Designing a minibinder against an addiction module antitoxin

The target is an addiction module antitoxin from Planctomycetota.

Target sequence: MVSYKVVIKRSVEKELEAIERHLLPAIWGKIKTLVSEPRPKGSIKLKDTKTSYRLRVRTYRIIYTIDDKDKVVVVVGVKHRREAY

Starting binder sequence: MKSLKEIIDEYYDVLVALFDILKDDDEKKHNARIGLITIKAAVDQIYEETGVPKKEAYKVQSKVYRKVAREVASKKAEELAKKILKEIDKLAKQ

The two are predicted to dock like this:
């Protein structure tokens, strides 16, 4: 079993503060799954990037990158779906 | 509407995930801020859904945080917990 280190990018602090409180458990639950499975079912590789992925959680998207060589996932955004337009 | 126990149990799981993720990160200030954001969110939800005053909710979350830190059994998790518990104590006095 392979375990990835998950790092939360500094810019995500303000995004987490803006999220509805009752949604945070679901968001952290999805982030935790990336430790053991960086490409879970429902994860989508972003077309214009080499290593970026998107994972849906309710009305939010977790945007993250995977480095398979170093076994690191970096969460780079937690964006409301409207911000993707 | 969730009960106090349900919210505490959900945030127990969140705190376990948070300690597991953040224990190995060298960004101590950043990690402490994320932990505090999570604790404030739990306190806000407890107040909004159960009516328990925020001061008491901070005391509850302090106990949960201490318990999670012991169960994770990591030096870095304990160091993170100490920093966050100091901030929780300040907020409980406001």
């Amino acid at each position: 079993m392979v375990s990835y280190k998950v790092v939360i990018k500094r810019s995500v602090e303000k995004e987490l503060e803006a999220i509805e409180r009752h949604l945070l458990p679901a968001i952290w639950g999805k982030i935790k799954t990336l430790v053991s499975e960086p490409r879970p079912k429902g994860s989508i590789k972003l077309k214009d990037t080499k290593t970026s992925y998107r994972l849906r959680v309710r009305t939010y998207r977790i945007i993250y990158t995977i480095d398979d060589k170093d076994k690191v996932v970096v969460v780079v955004g937690v964006k409301h779906r409207r911000e993707a337009y | 509407m969730k009960s106090l126990k349900e919210i505490i149990d959900e945030y127990y799981d969140v705190l376990v995930a948070l300690f597991d993720i953040l224990k190995d990160d060298d960004e101590k200030k950043h990690n402490a801020r994320i932990g505090l954001i999570t604790i404030k969110a739990a306190v806000d939800q407890i107040y909004e859904e159960t009516g328990v005053p925020k001061k008491e909710a901070y005391k509850v979350q302090s106990k949960v945080y201490r318990k999670v830190a012991r169960e994770v059994a990591s030096k870095k998790a304990e160091e993170l917990a100490k920093k966050i518990l100091k901030e929780i104590d300040k907020l409980a006095k406001q």

All structures and binding outcomes here are computed predictions, and none has been checked by experiment.

Problem 1. In the starting design, our first incumbent, Tyr11 touches target Pro25 and hydrogen-bonds to the backbone of target Arg21. Binder Asp20 forms a salt bridge with target Lys32, and binder Ile21 rests against target Val6 and Trp28. What does Tyr11→Gly/Asp20→Glu/Ile21→Phe do?

Solution. Predicted binding is far weaker, and no reliable complex emerges. Glycine may loosen the first helix, or phenylalanine may crowd the target, but their effects cannot be separated.

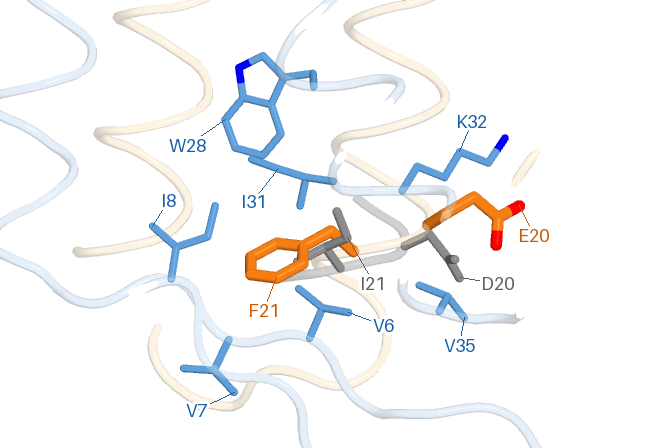
Ile21→Phe/Asp20→Glu near target Val6, Trp28 and Lys32, with old side chains gray, new ones orange and target residues blue. These views use one predicted model apiece and draw its polar contacts as dashes; only those that persist from model to model count as bonds in the text.

Problem 2. Binder Asp24 makes a backbone hydrogen bond to target Lys5, while binder Gln45 touches target His22. How does Asp24→Leu/Gln45→Lys fare?

Solution. Predicted affinity is much lower, and the binder's placement is uncertain. One possibility is repulsion between the new lysine and nearby target Arg21.

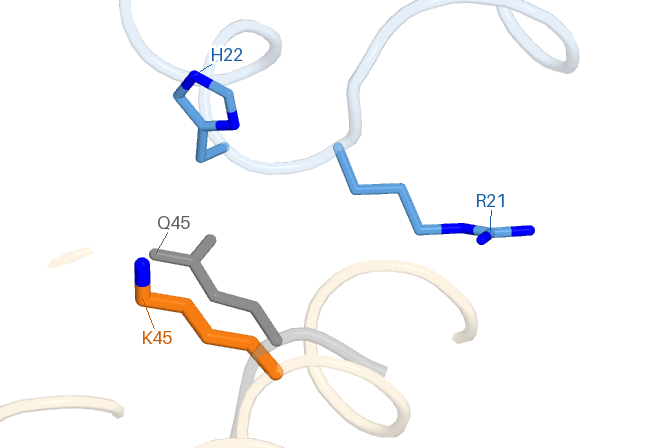
Gln45→Lys beside target Arg21 and His22.

Problem 3. Val14, on the binder's first helix, contacts target Pro25 and Trp28. Ile34, on its second, contacts target Ile8 and Trp28. What follows from Val14→Thr/Ile34→Leu?

Solution. This design is predicted to bind far more tightly and becomes the incumbent. Both positions keep their partners, and Leu34 also reaches target Glu13. Elsewhere, binder Ile21 gains contact with target Lys32, and binder Thr38 hydrogen-bonds to target Trp28. The helices may settle better around that tryptophan, though neither mutation can be credited alone.

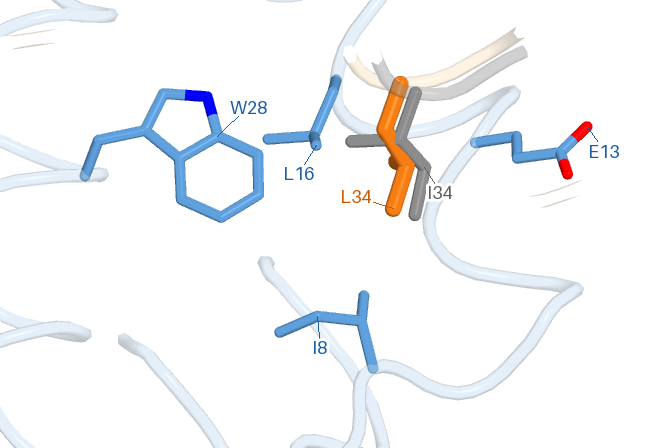
Ile34→Leu among target Ile8, Glu13, Leu16 and Trp28.

Problem 4. Binder Tyr11 still meets target Arg21 and Pro25, and binder Ile21 lies among target Val6, Trp28, Ile31 and Lys32. What happens with Tyr11→Ile/Ile21→Trp?

Solution. The pair is predicted to be very harmful, leaving no dependable binding arrangement. Tryptophan may not fit the largely hydrophobic site that isoleucine fills, and losing the ring at position 11 could also matter.

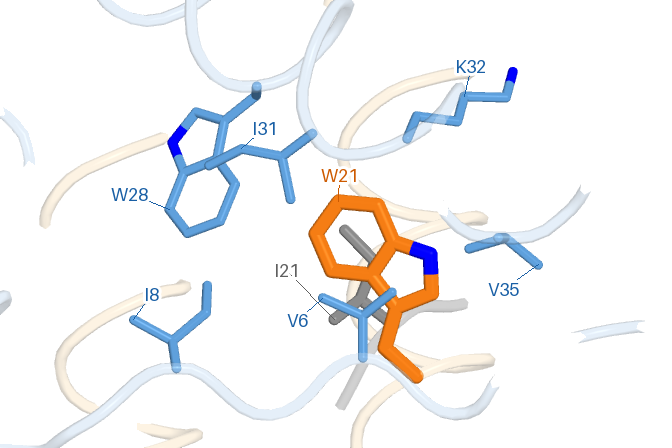
Ile21→Trp among target Val6, Trp28, Ile31 and Lys32.

Problem 5. Binder Arg33 forms a salt bridge with target Glu13 but sits near the like charge of target Arg10. Binder Ala41 touches target Arg21. What is the effect of Arg33→Leu/Ala41→Pro?

Solution. The predicted effect is strongly negative, with no trustworthy structure to inspect. Proline lacks the backbone hydrogen a helix needs and probably distorts the second helix, while leucine cannot form a salt bridge.

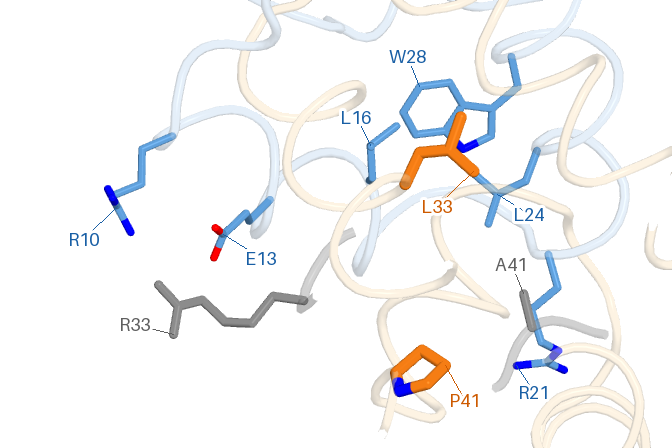
Arg33→Leu/Ala41→Pro laid onto the incumbent's pose, near target Arg10, Glu13 and Arg21.

Problem 6. Binder His30 lies against target Ile8, Arg10 and Glu13, hydrogen-bonding to the Ile8 backbone and to Glu13. Binder Tyr11 engages target Arg21 and Pro25. Where does Tyr11→Asp/His30→Leu lead?

Solution. The design is predicted to bind much more weakly, and its docking is unresolved. Leucine cannot make histidine's hydrogen bonds, and aspartate offers a proline little nonpolar surface, so either mutation could be responsible.

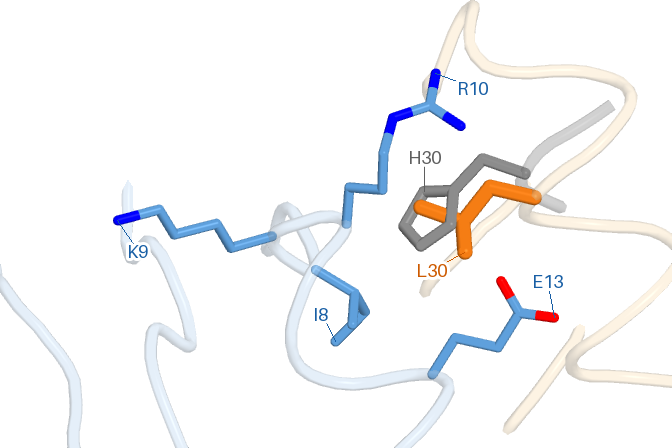
His30→Leu beside target Ile8, Arg10 and Glu13.

Problem 7. Binder Tyr11 bonds to the target Arg21 backbone, binder Asp24 now only grazes target Lys5, and binder Arg33 pairs with target Glu13. How does Tyr11→Phe/Asp24→Glu/Arg33→Gln compare?

Solution. Predicted binding is weaker. Phe11 stays on target Pro25 without the hydrogen bond, and Glu24 makes a backbone hydrogen bond to target Lys5. Gln33 still touches target Glu13 but trades the salt bridge for a hydrogen bond to target Glu17. The new polar contacts apparently do not repay those lost.

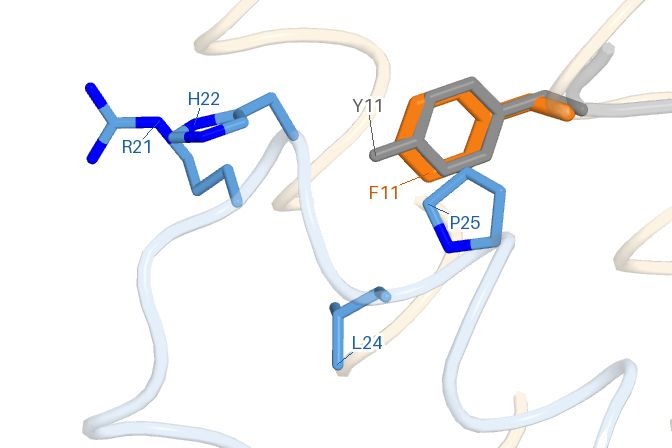
Tyr11→Phe near target Arg21 and Pro25.

Problem 8. Binder Leu18 touches target Trp28, whereas Tyr65, on the binder's third helix, has no lasting target contact. What comes of Leu18→Met/Tyr65→Val?

Solution. Predicted affinity is higher, and both mutations are carried forward. Met18 touches the same tryptophan and Val65 remains off the interface, so the contacts do not explain the gain. Flexible methionine may simply fit the ring better.

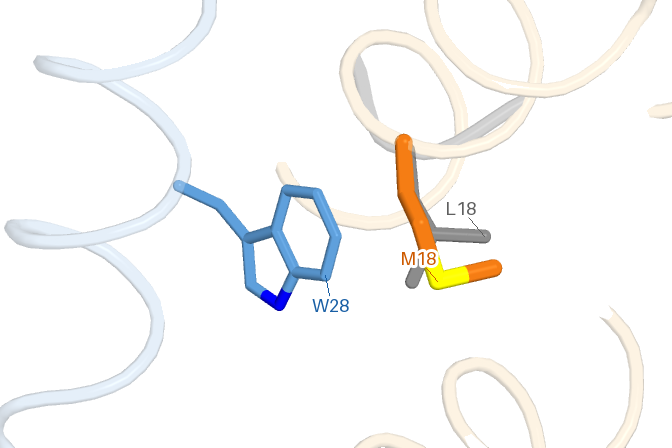
Leu18→Met against target Trp28.

Problem 9. Binder Ile37 sits against target Glu13, Leu16 and Glu17, while Ala73 occupies a binder loop off the interface. What does Ile37→Tyr/Ala73→Gly change?

Solution. Predicted binding is much weaker. Tyr37 touches target Glu17 and Leu24 and bonds to the Glu17 backbone, but leaves target Glu13 and Leu16. Binder His30 loses its hold on target Ile8, and binder Asp20 its packing against target Lys32. The bulky ring may push the binder out of position, though Gly73, still off the interface, could contribute.

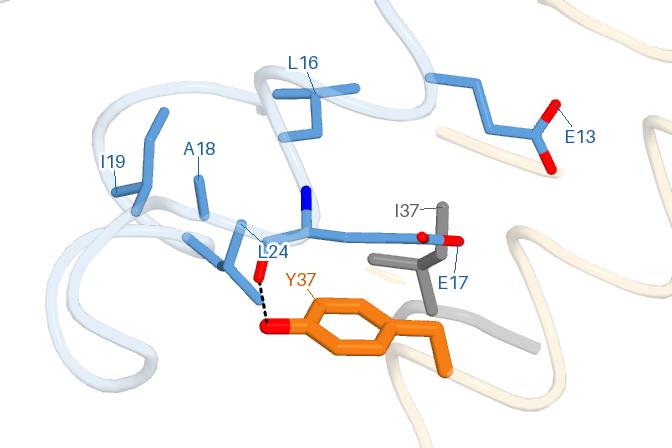
Ile37→Tyr near target Glu13, Leu16, Glu17 and Leu24.

Problem 10. Binder Tyr11 meets target Arg21 and Pro25, and Asp25, in a binder loop, brushes target Lys5 and Val7. Binder Leu34 contacts target Ile8, Glu13 and Trp28. What about Tyr11→Phe/Asp25→Leu/Leu34→Asn?

Solution. The combination is predicted to be very harmful and yields no convincing complex. Placing polar asparagine against hydrophobic target residues is a plausible cause, although it is not tested alone.

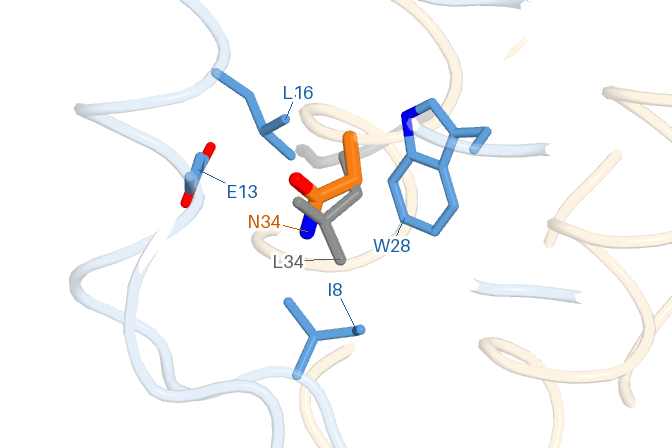
Leu34→Asn among target Ile8, Glu13, Leu16 and Trp28.

Problem 11. Binder Asp24 has only slight contact with target Lys5, and binder Asp44 rests against target Arg21. Does Asp24→Lys/Asp44→Asn alter the prediction?

Solution. Predicted affinity is about the same, so the incumbent stays. Lys24 hydrogen-bonds to target Ser3, and Asn44 remains against target Arg21. Neither negative charge appears essential.

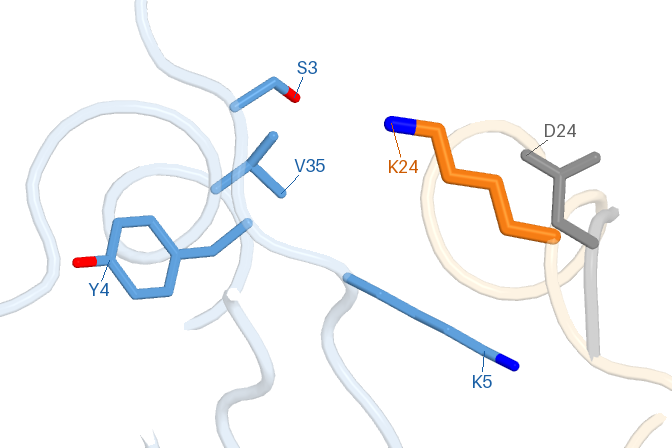
Asp24→Lys near target Ser3 and Lys5.

Problem 12. Along the binder's first helix, Glu10 touches target Pro25, Ala17 touches target Lys32, and Asp24 skims target Lys5. How does Glu10→Ile/Ala17→Asn/Asp24→Ala turn out?

Solution. Predicted binding is stronger, making this the new incumbent. Ile10 and Asn17 keep the same partners, and Ala24 makes a backbone hydrogen bond to target Lys5. Isoleucine may suit the nonpolar proline ring and alanine may steady the helix, but the gain belongs to the set.

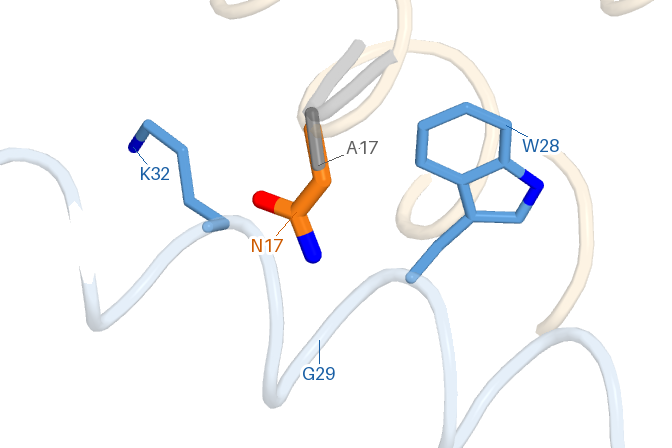
Ala17→Asn near target Trp28, Gly29 and Lys32.

Problem 13. Binder Met18 and Ile21 both touch target Trp28, with Ile21 also meeting target Val6, Ile31 and Lys32. What results from Met18→Arg/Ile21→Leu?

Solution. Predicted affinity is far lower, and the binder cannot be placed with confidence. Arginine may bring a poorly accommodated charge into this hydrophobic patch, and leucine's different branching may also spoil the fit.

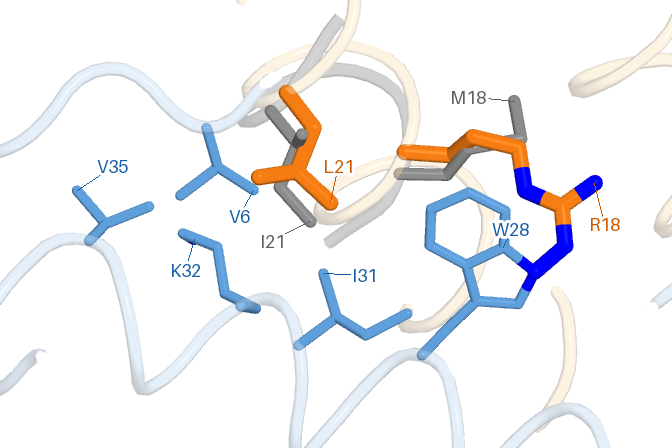
Met18→Arg/Ile21→Leu near target Val6, Trp28, Ile31 and Lys32.

Problem 14. Binder Tyr11 engages target Arg21 and Pro25, binder Asp20 pairs with target Lys32, and binder Leu34 touches target Ile8, Glu13 and Trp28. What should we expect from Tyr11→Trp/Asp20→Glu/Leu34→Ile?

Solution. The set is predicted to be harmless but brings no clear gain, and the incumbent remains. Trp11 covers target Leu24 and Pro25 without the hydrogen bond, Glu20 touches target Lys32 without the salt bridge, and Ile34 loses target Glu13. Binder Leu22 gains target Trp28, while binder Gln45 leaves target His22. New packing may offset the losses, or the lost contacts may matter little.

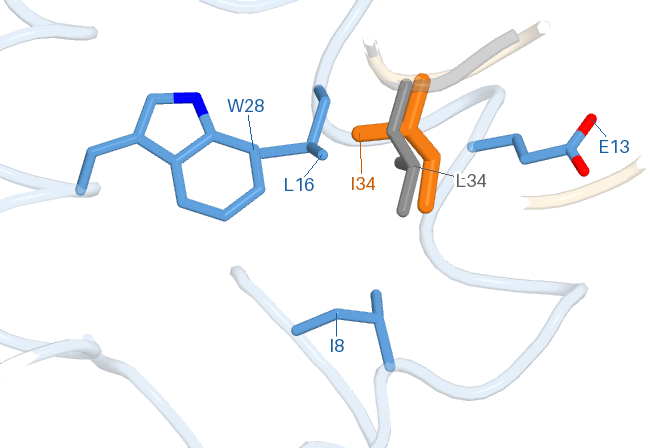
Leu34→Ile among target Ile8, Glu13, Leu16 and Trp28.

Problem 15. Binder Thr14 contacts target Pro25 and Trp28, binder Leu34 contacts target Ile8, Glu13 and Trp28, and binder Ile37 contacts target Glu13, Leu16 and Glu17. How does Thr14→Val/Leu34→Ile/Ile37→Tyr fare?

Solution. It is predicted to bind far more weakly. Val14 keeps its partners and Ile34 adds target Leu16, but Tyr37 retains only target Glu17. Binder His30, Thr38 and Gln45 lose, respectively, packing against target Ile8, the hydrogen bond to target Trp28 and contact with target His22. Tyr37 is again a suspect, although undoing design 3 could also account for the drop.

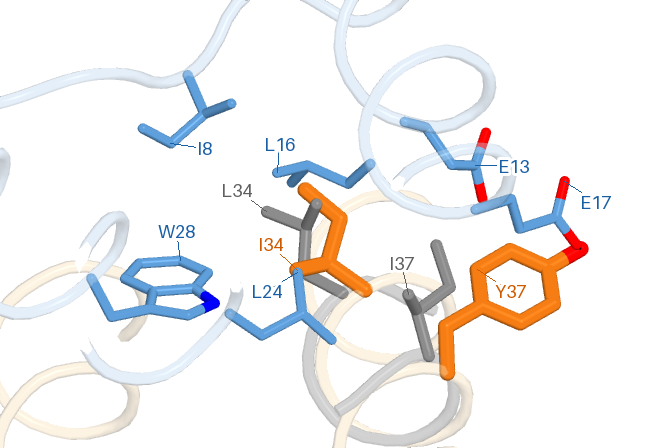
Leu34→Ile/Ile37→Tyr near target Ile8, Leu16, Glu17 and Trp28.

Problem 16. Binder Asp20 forms its salt bridge with target Lys32, and binder Asn31 has no regular target partner. What does Asp20→Glu/Asn31→Ala do?

Solution. The predicted effect is neutral, and the incumbent is kept. Glu20 touches target Lys32 without the bridge, and Ala31 stays off the interface. Again binder Leu22 gains target Trp28 and binder Gln45 loses target His22. The salt bridge seems dispensable.

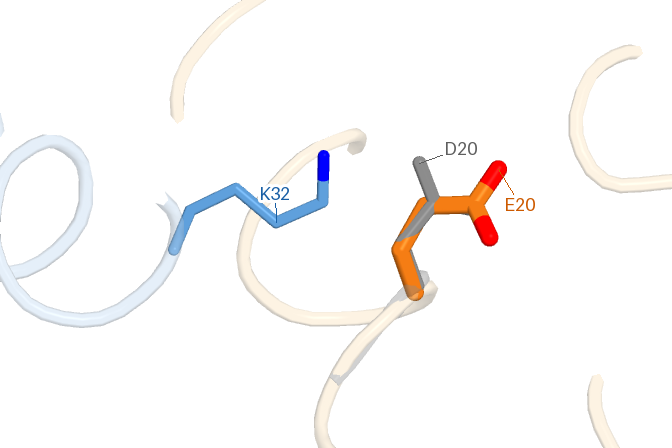
Asp20→Glu beside target Lys32.

The best overall is design 12, which carries Glu10→Ile/Val14→Thr/Ala17→Asn/Leu18→Met/Asp24→Ala/Ile34→Leu/Tyr65→Val. Its interface is confidently modelled, and its predicted binding is far stronger than that of the starting design.

Final binder sequence: MKSLKEIIDIYYDTLVNMFDILKADDEKKHNARLGLITIKAAVDQIYEETGVPKKEAYKVQSKVVRKVAREVASKKAEELAKKILKEIDKLAKQ

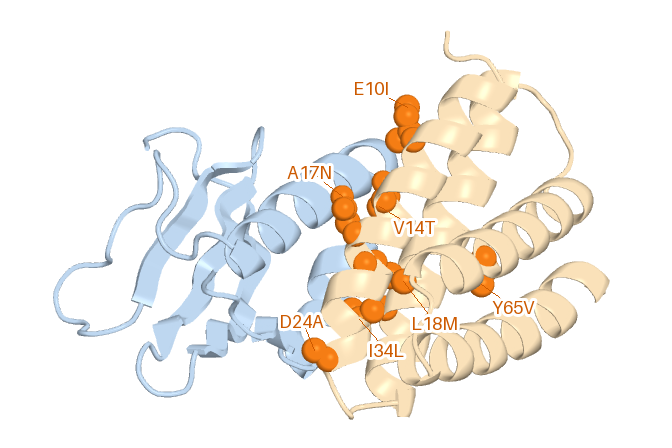
The whole final complex, with the target pale blue, the binder pale orange and side chains that differ from the start as orange spheres.

The predictions favor two helices fitted closely around target Trp28 and the neighboring hydrophobic surface. On the binder, that means threonine at 14, methionine at 18, isoleucine at 21 and 37, and leucine or isoleucine at 34, with Thr38 hydrogen-bonding to the tryptophan. Binder Ile10 and an aromatic residue at 11, tyrosine or tryptophan, cover target Pro25.

Around this core, the favored contacts are mostly polar. Binder His30 hydrogen-bonds to target Glu13 and the target Ile8 backbone, binder Glu27 pairs with target Arg10, and binder Asp44 and Glu48 pair with target Arg21. Binder positions 20, 24 and 44 tolerate some variation.

The predictions disfavor designs with large rings at binder positions 21 or 37, a nonaromatic residue at 11, arginine at 18, leucine at 30, a replacement for Arg33, asparagine at 34, proline at 41 or lysine at 45. Every design combines mutations, so these warnings are inferences about individual positions and are firmest for the combinations tried.